Designing a nanobody against the acyl carrier protein AcpXL

The target is AcpXL from Alphaproteobacteria: MSSIQDRVIRIIAEQAVLEPSDVTLDSTLEDLGIDSLGLVESIFAIEEAFDISVPFNANEPSESDFDISSVRTIVAGIERLIAEQS

The starting nanobody is: EVQLVESGGGLVQAGGSLRLSCAASGFISSIDSMDWYRQAPGKQRVVVASIARNGITRYSNSVKGRFTISRDNAKNTVYLQMNSLKPEDTAVYYCAALIIDLSTGKFSKYWGQGTQVTVSS

This is the structural model for those sequences.
Amino acid sequence: MSSIQDRVIRIIAEQAVLEPSDVTLDSTLEDLGIDSLGLVESIFAIEEAFDISVPFNANEPSESDFDISSVRTIVAGIERLIAEQS
Amino acid sequence: EVQLVESGGGLVQAGGSLRLSCAASGFISSIDSMDWYRQAPGKQRVVVASIARNGITRYSNSVKGRFTISRDNAKNTVYLQMNSLKPEDTAVYYCAALIIDLSTGKFSKYWGQGTQVTVSS
């Protein structure tokens, strides 16, 4: 378990008003009760915490590749962005 | 699809102020937040401020207390009031519109063209 993974899980848990131990890698945002506004706030917190930008460009849909279907895919995407942007 | 047009950038002396505007058009009813990012030369694009659909605002630590994001719903325009500007605020500033569809797992971010802000010492 990486420190990046732990920090992302804590941010998500805080938004969901859950303990970090209640968040699993297989959790979906729906499972955690996070709606679209909660996700917007979580993304802001993640981008600020890691000094990164999630690079989606919906003007070019073929380049949209940030998968938000589970905590696992979110953590993986953030880890990738940190490695690419550091 | 969403179109975003930034304006209001320019050259300003340290300690000065600028107000950026971002006019949105297209499918704007689905926008979950309007954000400002900035990209300094040779640096990555980073988030500066956000205003969510419900009106909640967020700021990066580097601008908190100096910048204010606001929205005019009648004009579909978001503003970034930048006060007490520093040379380190020099960057291209980008507006972004975020649309989230949790049912499909899709996250869409639309970008404007950017507006240059240069703060001289």

The site combines a target helix, running from S36 to E48, with neighbouring loops. It offers hydrophobic side chains such as V40, I43 and F44 beside acidic ones such as E41 and E47. The binder meets it with all three CDR loops and part of its framework. Numbering is sequential along each chain, not by an antibody scheme.

All structures and outcomes here are computed rather than measured, so real binding may differ. Each step edits the best design so far, called the reference.

In the binder's CDR3, F107 rests against target I43, V54, F56 and I68. Does F107->L give the target a stronger partner?

Prediction: Yes, a stronger one, and it becomes the reference. Leucine keeps target I43 and I68, trades V54 and F56 for P55 and F66, and forms a backbone hydrogen bond with F66. The smaller side chain probably lets the loop settle against that strand.

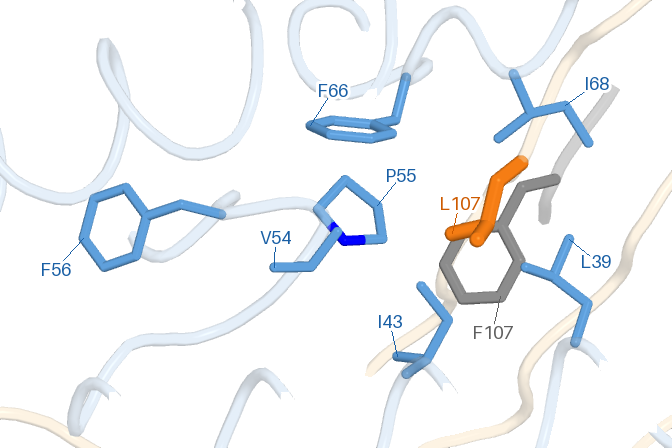
F107->L, with the old side chain gray, the new one orange, and target residues including I43, F66 and I68 blue. Throughout, dashed lines are the polar contacts of just the one model drawn; the discussion ignores those that don't recur across predictions.

In CDR2, R58 forms a salt bridge with target E41 and leans on F44. Is R58->M worth making?

Prediction: Probably, yes. A gain in binding is expected, and the edit is kept. Methionine gives up the salt bridge but lies against both target residues, suggesting that a flexible nonpolar chain serves this spot better than a charge.

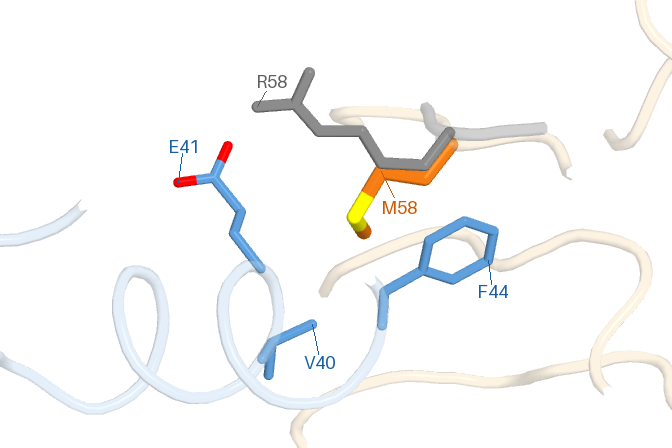
R58->M beside target V40, E41 and F44.

Binder L107 now sits among target I43, P55, F66 and I68. Is L107->W harmful or helpful?

Prediction: Very harmful, apparently. Tryptophan keeps most of those contacts, but nearby binder K109 loses its hold on target V54 and P55. The large ring seems to displace its neighbours.

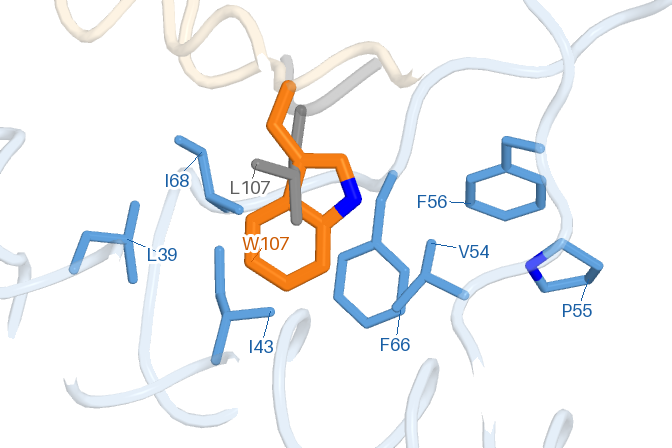
L107->W among target I43, V54, P55 and F66.

Y110 in CDR3 only grazes target S62. Would Y110->F make a stronger partner than the reference?

Prediction: No, an equivalent one, so the reference stands. Phenylalanine finds no lasting contact, and the lost hydroxyl was probably contributing little.

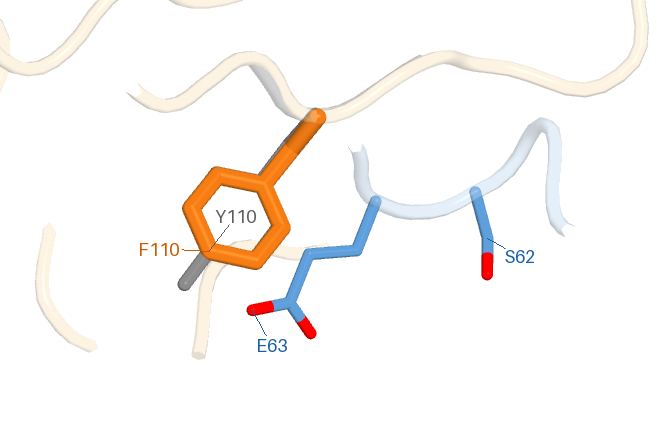
Y110->F near target S62 and E63.

Binder S50 touches target F44, L98 brushes V40, V54 and P55, and L107 occupies the patch between I43 and I68. Is S50->A + L98->I + L107->D worth trying?

Prediction: Probably not; binding is expected to fall sharply. The binder shifts, with A50 still on target F44 but I98 and D107 both on F56. A charge in a hydrophobic patch is a likely cause, though no edit is tested alone.

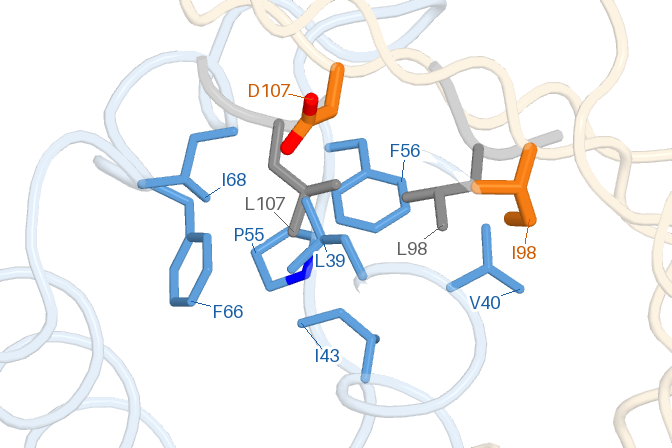
L107->D and L98->I near target V40, I43, F56 and F66.

Binder S108 lies just within reach of target P55, S64 and D65. Does S108->Q hurt or help?

Prediction: Neither, apparently, and it is not kept. Glutamine only skims target S64, so its extra length seems to find little use.

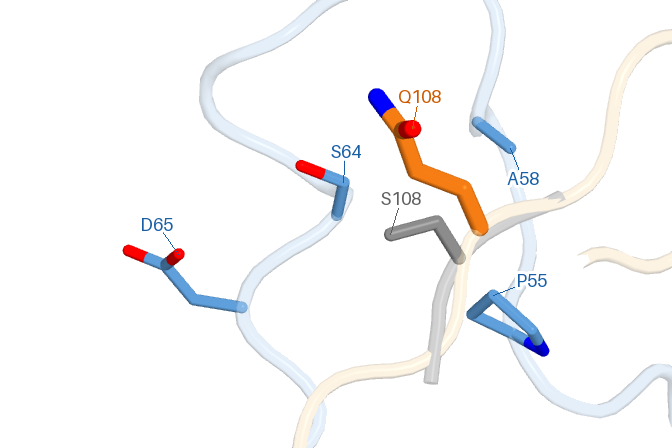
S108->Q near target P55, S64 and D65.

Binder L98 has only faint contact with target V40, V54 and P55. Could L98->F give the target a stronger partner?

Prediction: No, a much weaker one. The ring reaches target I43, but binder L107 loses its backbone bond to F66, and binder W111 leaves P61. A rigid ring here may prop CDR3 away from the target.

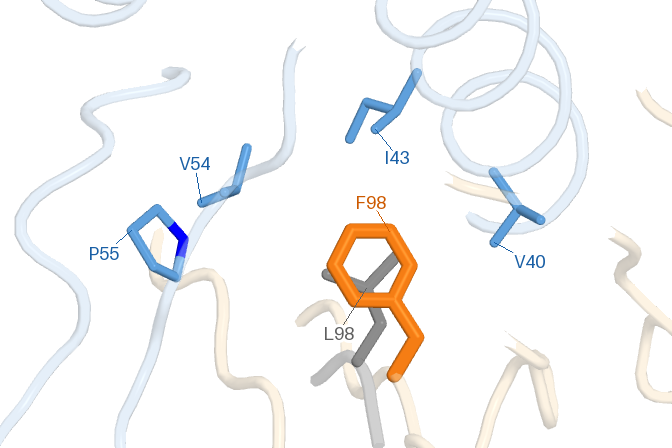
L98->F beside target V40, I43, V54 and P55.

Binder A52 grazes target L37 and V40, I100 rests on S36 and L39, and K106 forms a salt bridge with D65. Is A52->M + I100->N + K106->I worthwhile?

Prediction: Probably not; a steep drop in binding is expected. The variant cannot be placed reliably on the target, so contacts cannot explain the loss.

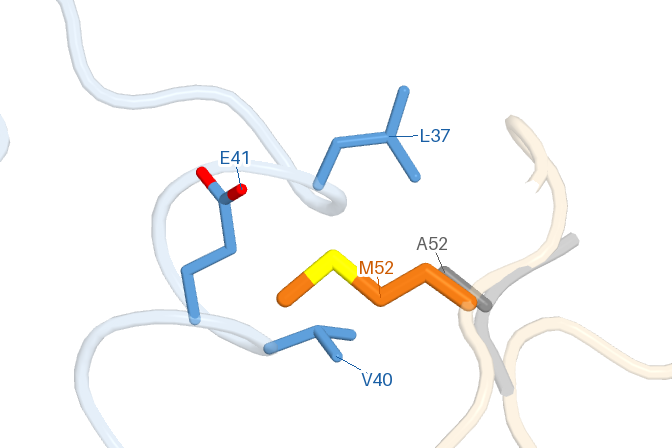
A52->M, overlaid on the reference pose, near target L37, V40 and E41.

Binder S33 touches target V40, M58 covers E41 and F44, and S108 skims P55, S64 and D65. Is S33->T + M58->V + S108->N harmful or helpful?

Prediction: Very harmful, apparently. No dependable arrangement of the complex emerges, and the three effects cannot be separated.

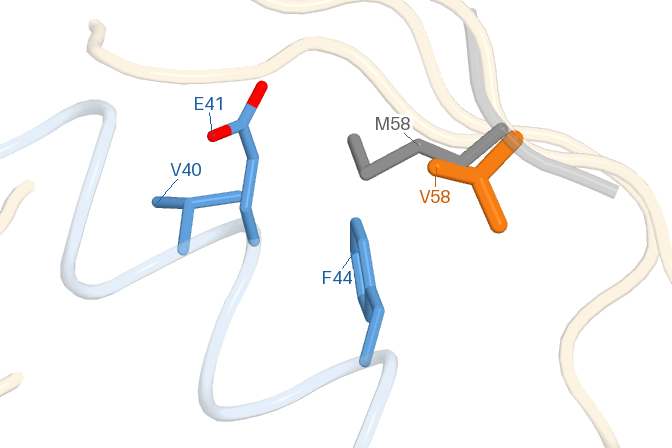
M58->V beside target V40, E41 and F44.

Binder K109 forms a salt bridge with target E47, touches P55, and hydrogen-bonds to the backbones of V54 and S64. Binder L98 and S108 make only glancing contacts. Does L98->I + S108->W + K109->R make a stronger partner?

Prediction: No, a far weaker one. I98 hardly reaches target V40, W108 meets N57, and R109 keeps the bond to V54 but loses E47 and S64. The backbone bond to target F66 also goes, suggesting that the edits together pull CDR3 off the strand.

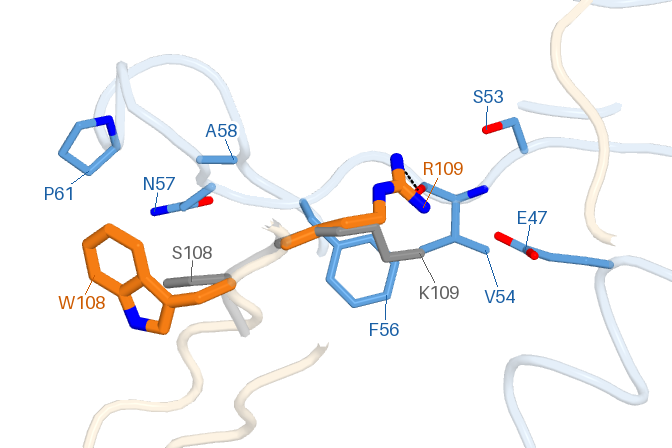
K109->R and S108->W near target E47, V54, F56 and N57, with the old binder overlaid on the new pose.

Binder L98 brushes target V40, V54 and P55, I99 has no regular partner, and Y110 grazes S62. Is L98->M + I99->R + Y110->F worth it?

Prediction: Probably, yes. Binding is expected to improve, and all three edits enter the reference. M98 settles against target V40 and I43, F110 meets E63, and R99 makes no lasting contact. Methionine may bend into a space that phenylalanine fits poorly. Y110->F was neutral alone, but the gain can only be assigned to the group.

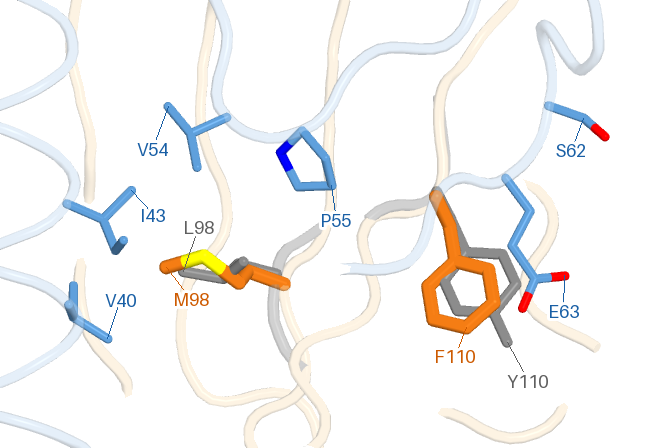
L98->M and Y110->F near target V40, I43, S62 and E63.

N54 in CDR2 rests on target L37. Does N54->F help or harm?

Prediction: It harms greatly, apparently. The ring finds no stable partner, the binder shifts, and its framework loses contacts with target S53 and F56. There may be too little room for a ring, even beside a hydrophobic residue.

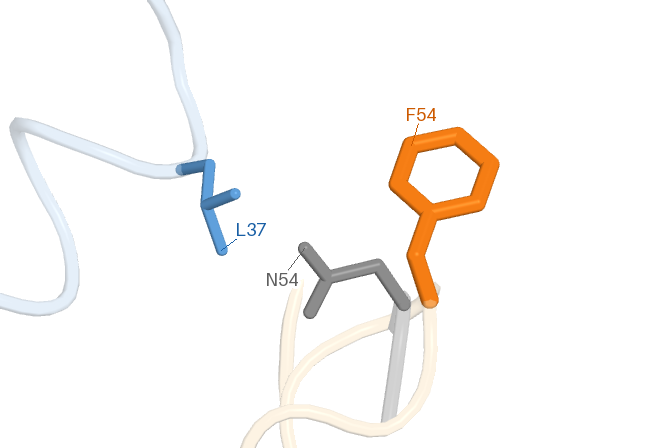
N54->F beside target L37.

Binder M58 covers target E41 and F44, Y59 skims F44 and E48, and S108 now hydrogen-bonds to D65. Would M58->Y + Y59->L + S108->R give a stronger partner?

Prediction: No, a much weaker one. Y58 stays on target F44 and bonds to E48 but leaves E41, L59 has no steady partner, and R108 forms a salt bridge with D65. These reasonable-looking contacts do not explain so large a loss.

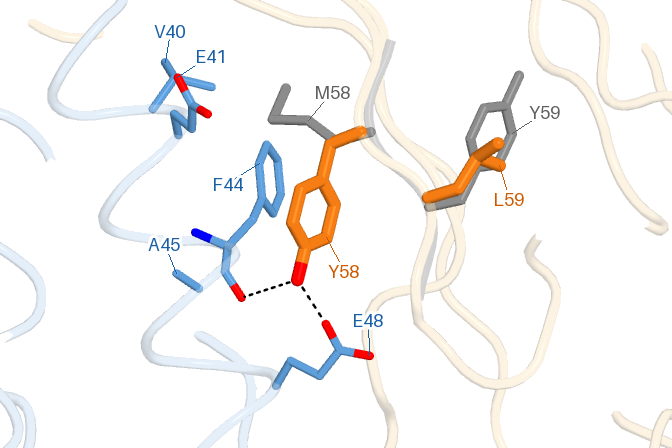
M58->Y and Y59->L near target E41, F44 and E48.

Binder D32 hydrogen-bonds to target S36, L102 touches L29 and D35, and L107 fills its hydrophobic patch. Is D32->Y + L102->T + L107->W worth a try?

Prediction: Probably not; binding is expected to fall a long way, and no trustworthy pose is found. Tryptophan was already damaging alone, so it may account for much of this.

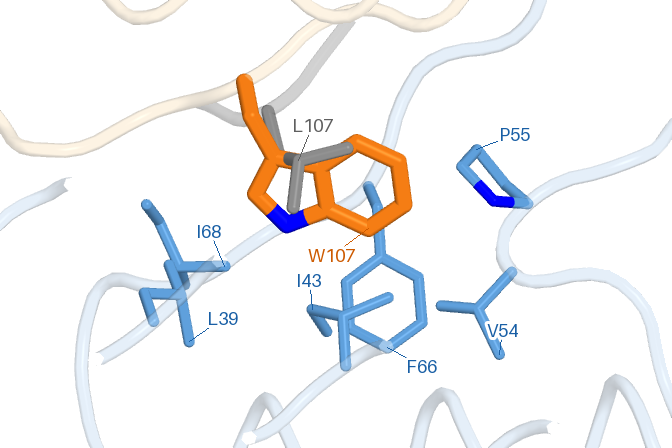
L107->W, overlaid on the reference pose, among target I43, P55, F66 and I68.

Binder M58 lies on target E41 and F44, L102 touches L29 and D35, and G105 shares a backbone hydrogen bond with I68. Is M58->Y + L102->H + G105->L harmful or helpful?

Prediction: Very harmful, apparently. Y58 bonds to target E48, H102 bonds to S36, and L105 adds contact with I68 and S69, while binder D32 loses its bond to S36. Tyrosine at 58 is a suspect, having appeared in two large losses, but neither isolates it.

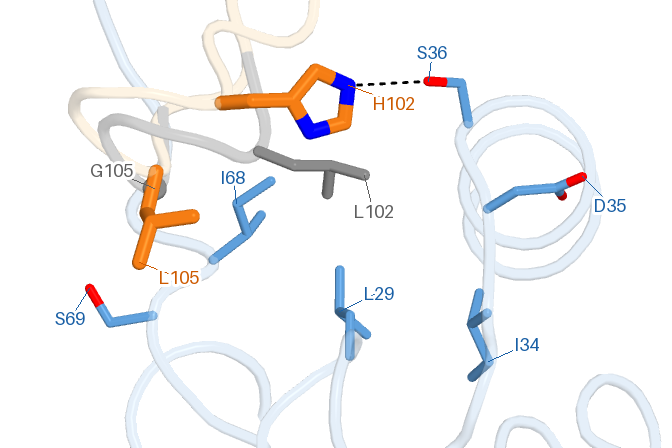
G105->L and L102->H near target L29, S36, I68 and S69.

Binder G105 holds target I68 through its backbone alone. Does G105->A give the target a stronger partner?

Prediction: No, an equivalent one, and glycine stays. Alanine keeps the bond and touches target I68 and S69, but binder L102 leaves target L29. The changes may cancel.

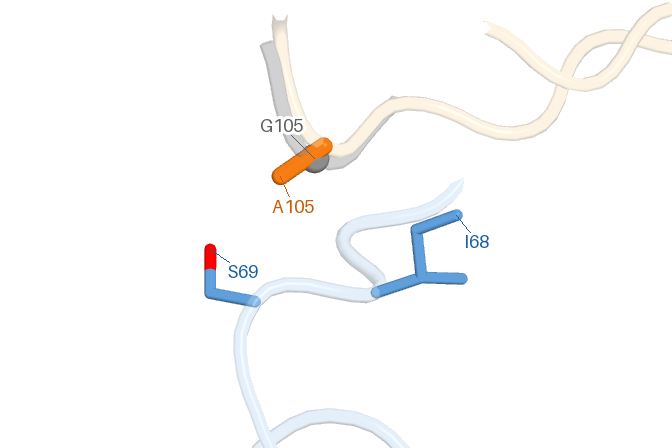
G105->A beside target I68 and S69.

The best design carries F107->L + R58->M + L98->M + I99->R + Y110->F and is predicted to bind far better than the start: EVQLVESGGGLVQAGGSLRLSCAASGFISSIDSMDWYRQAPGKQRVVVASIARNGITMYSNSVKGRFTISRDNAKNTVYLQMNSLKPEDTAVYYCAAMRIDLSTGKLSKFWGQGTQVTVSS

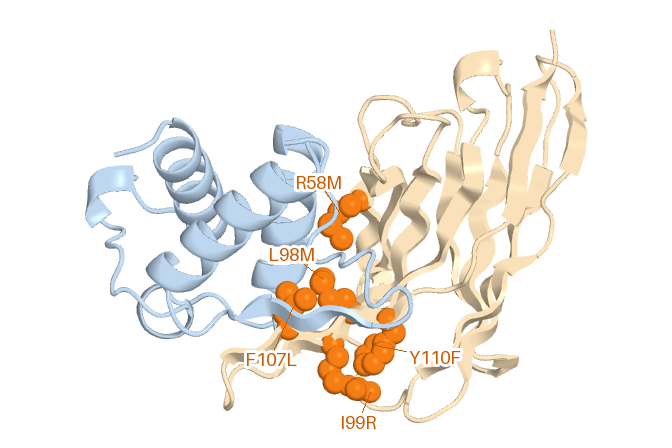
The final complex, with the target pale blue, the binder pale orange, and side chains that differ from the start as orange spheres.

The predictions favor a binder that covers this target's hydrophobic surface with medium-sized, nonaromatic side chains. The clearest cases are leucine at 107, among target I43, P55, F66 and I68, and methionine at 58, over E41 and F44. Methionine at 98, against target V40 and I43, is favored as part of a group.

They also favor keeping the CDR3 backbone paired with the target, through binder G105, L107 and K109 to target I68, F66 and S64. In the best model, binder K106 and K109 complement acidic target D65 and E47, while framework Y37, V47 and W111 widen the interface. Conservative single edits at binder 105, 108 and 110 are tolerated without predicted gain.

What the predictions disfavor is aromatic bulk at binder 54, 98 and 107 and, less certainly, a charge at 107 or tyrosine at 58. An added contact seems to be of little use here if it costs the pairing along CDR3.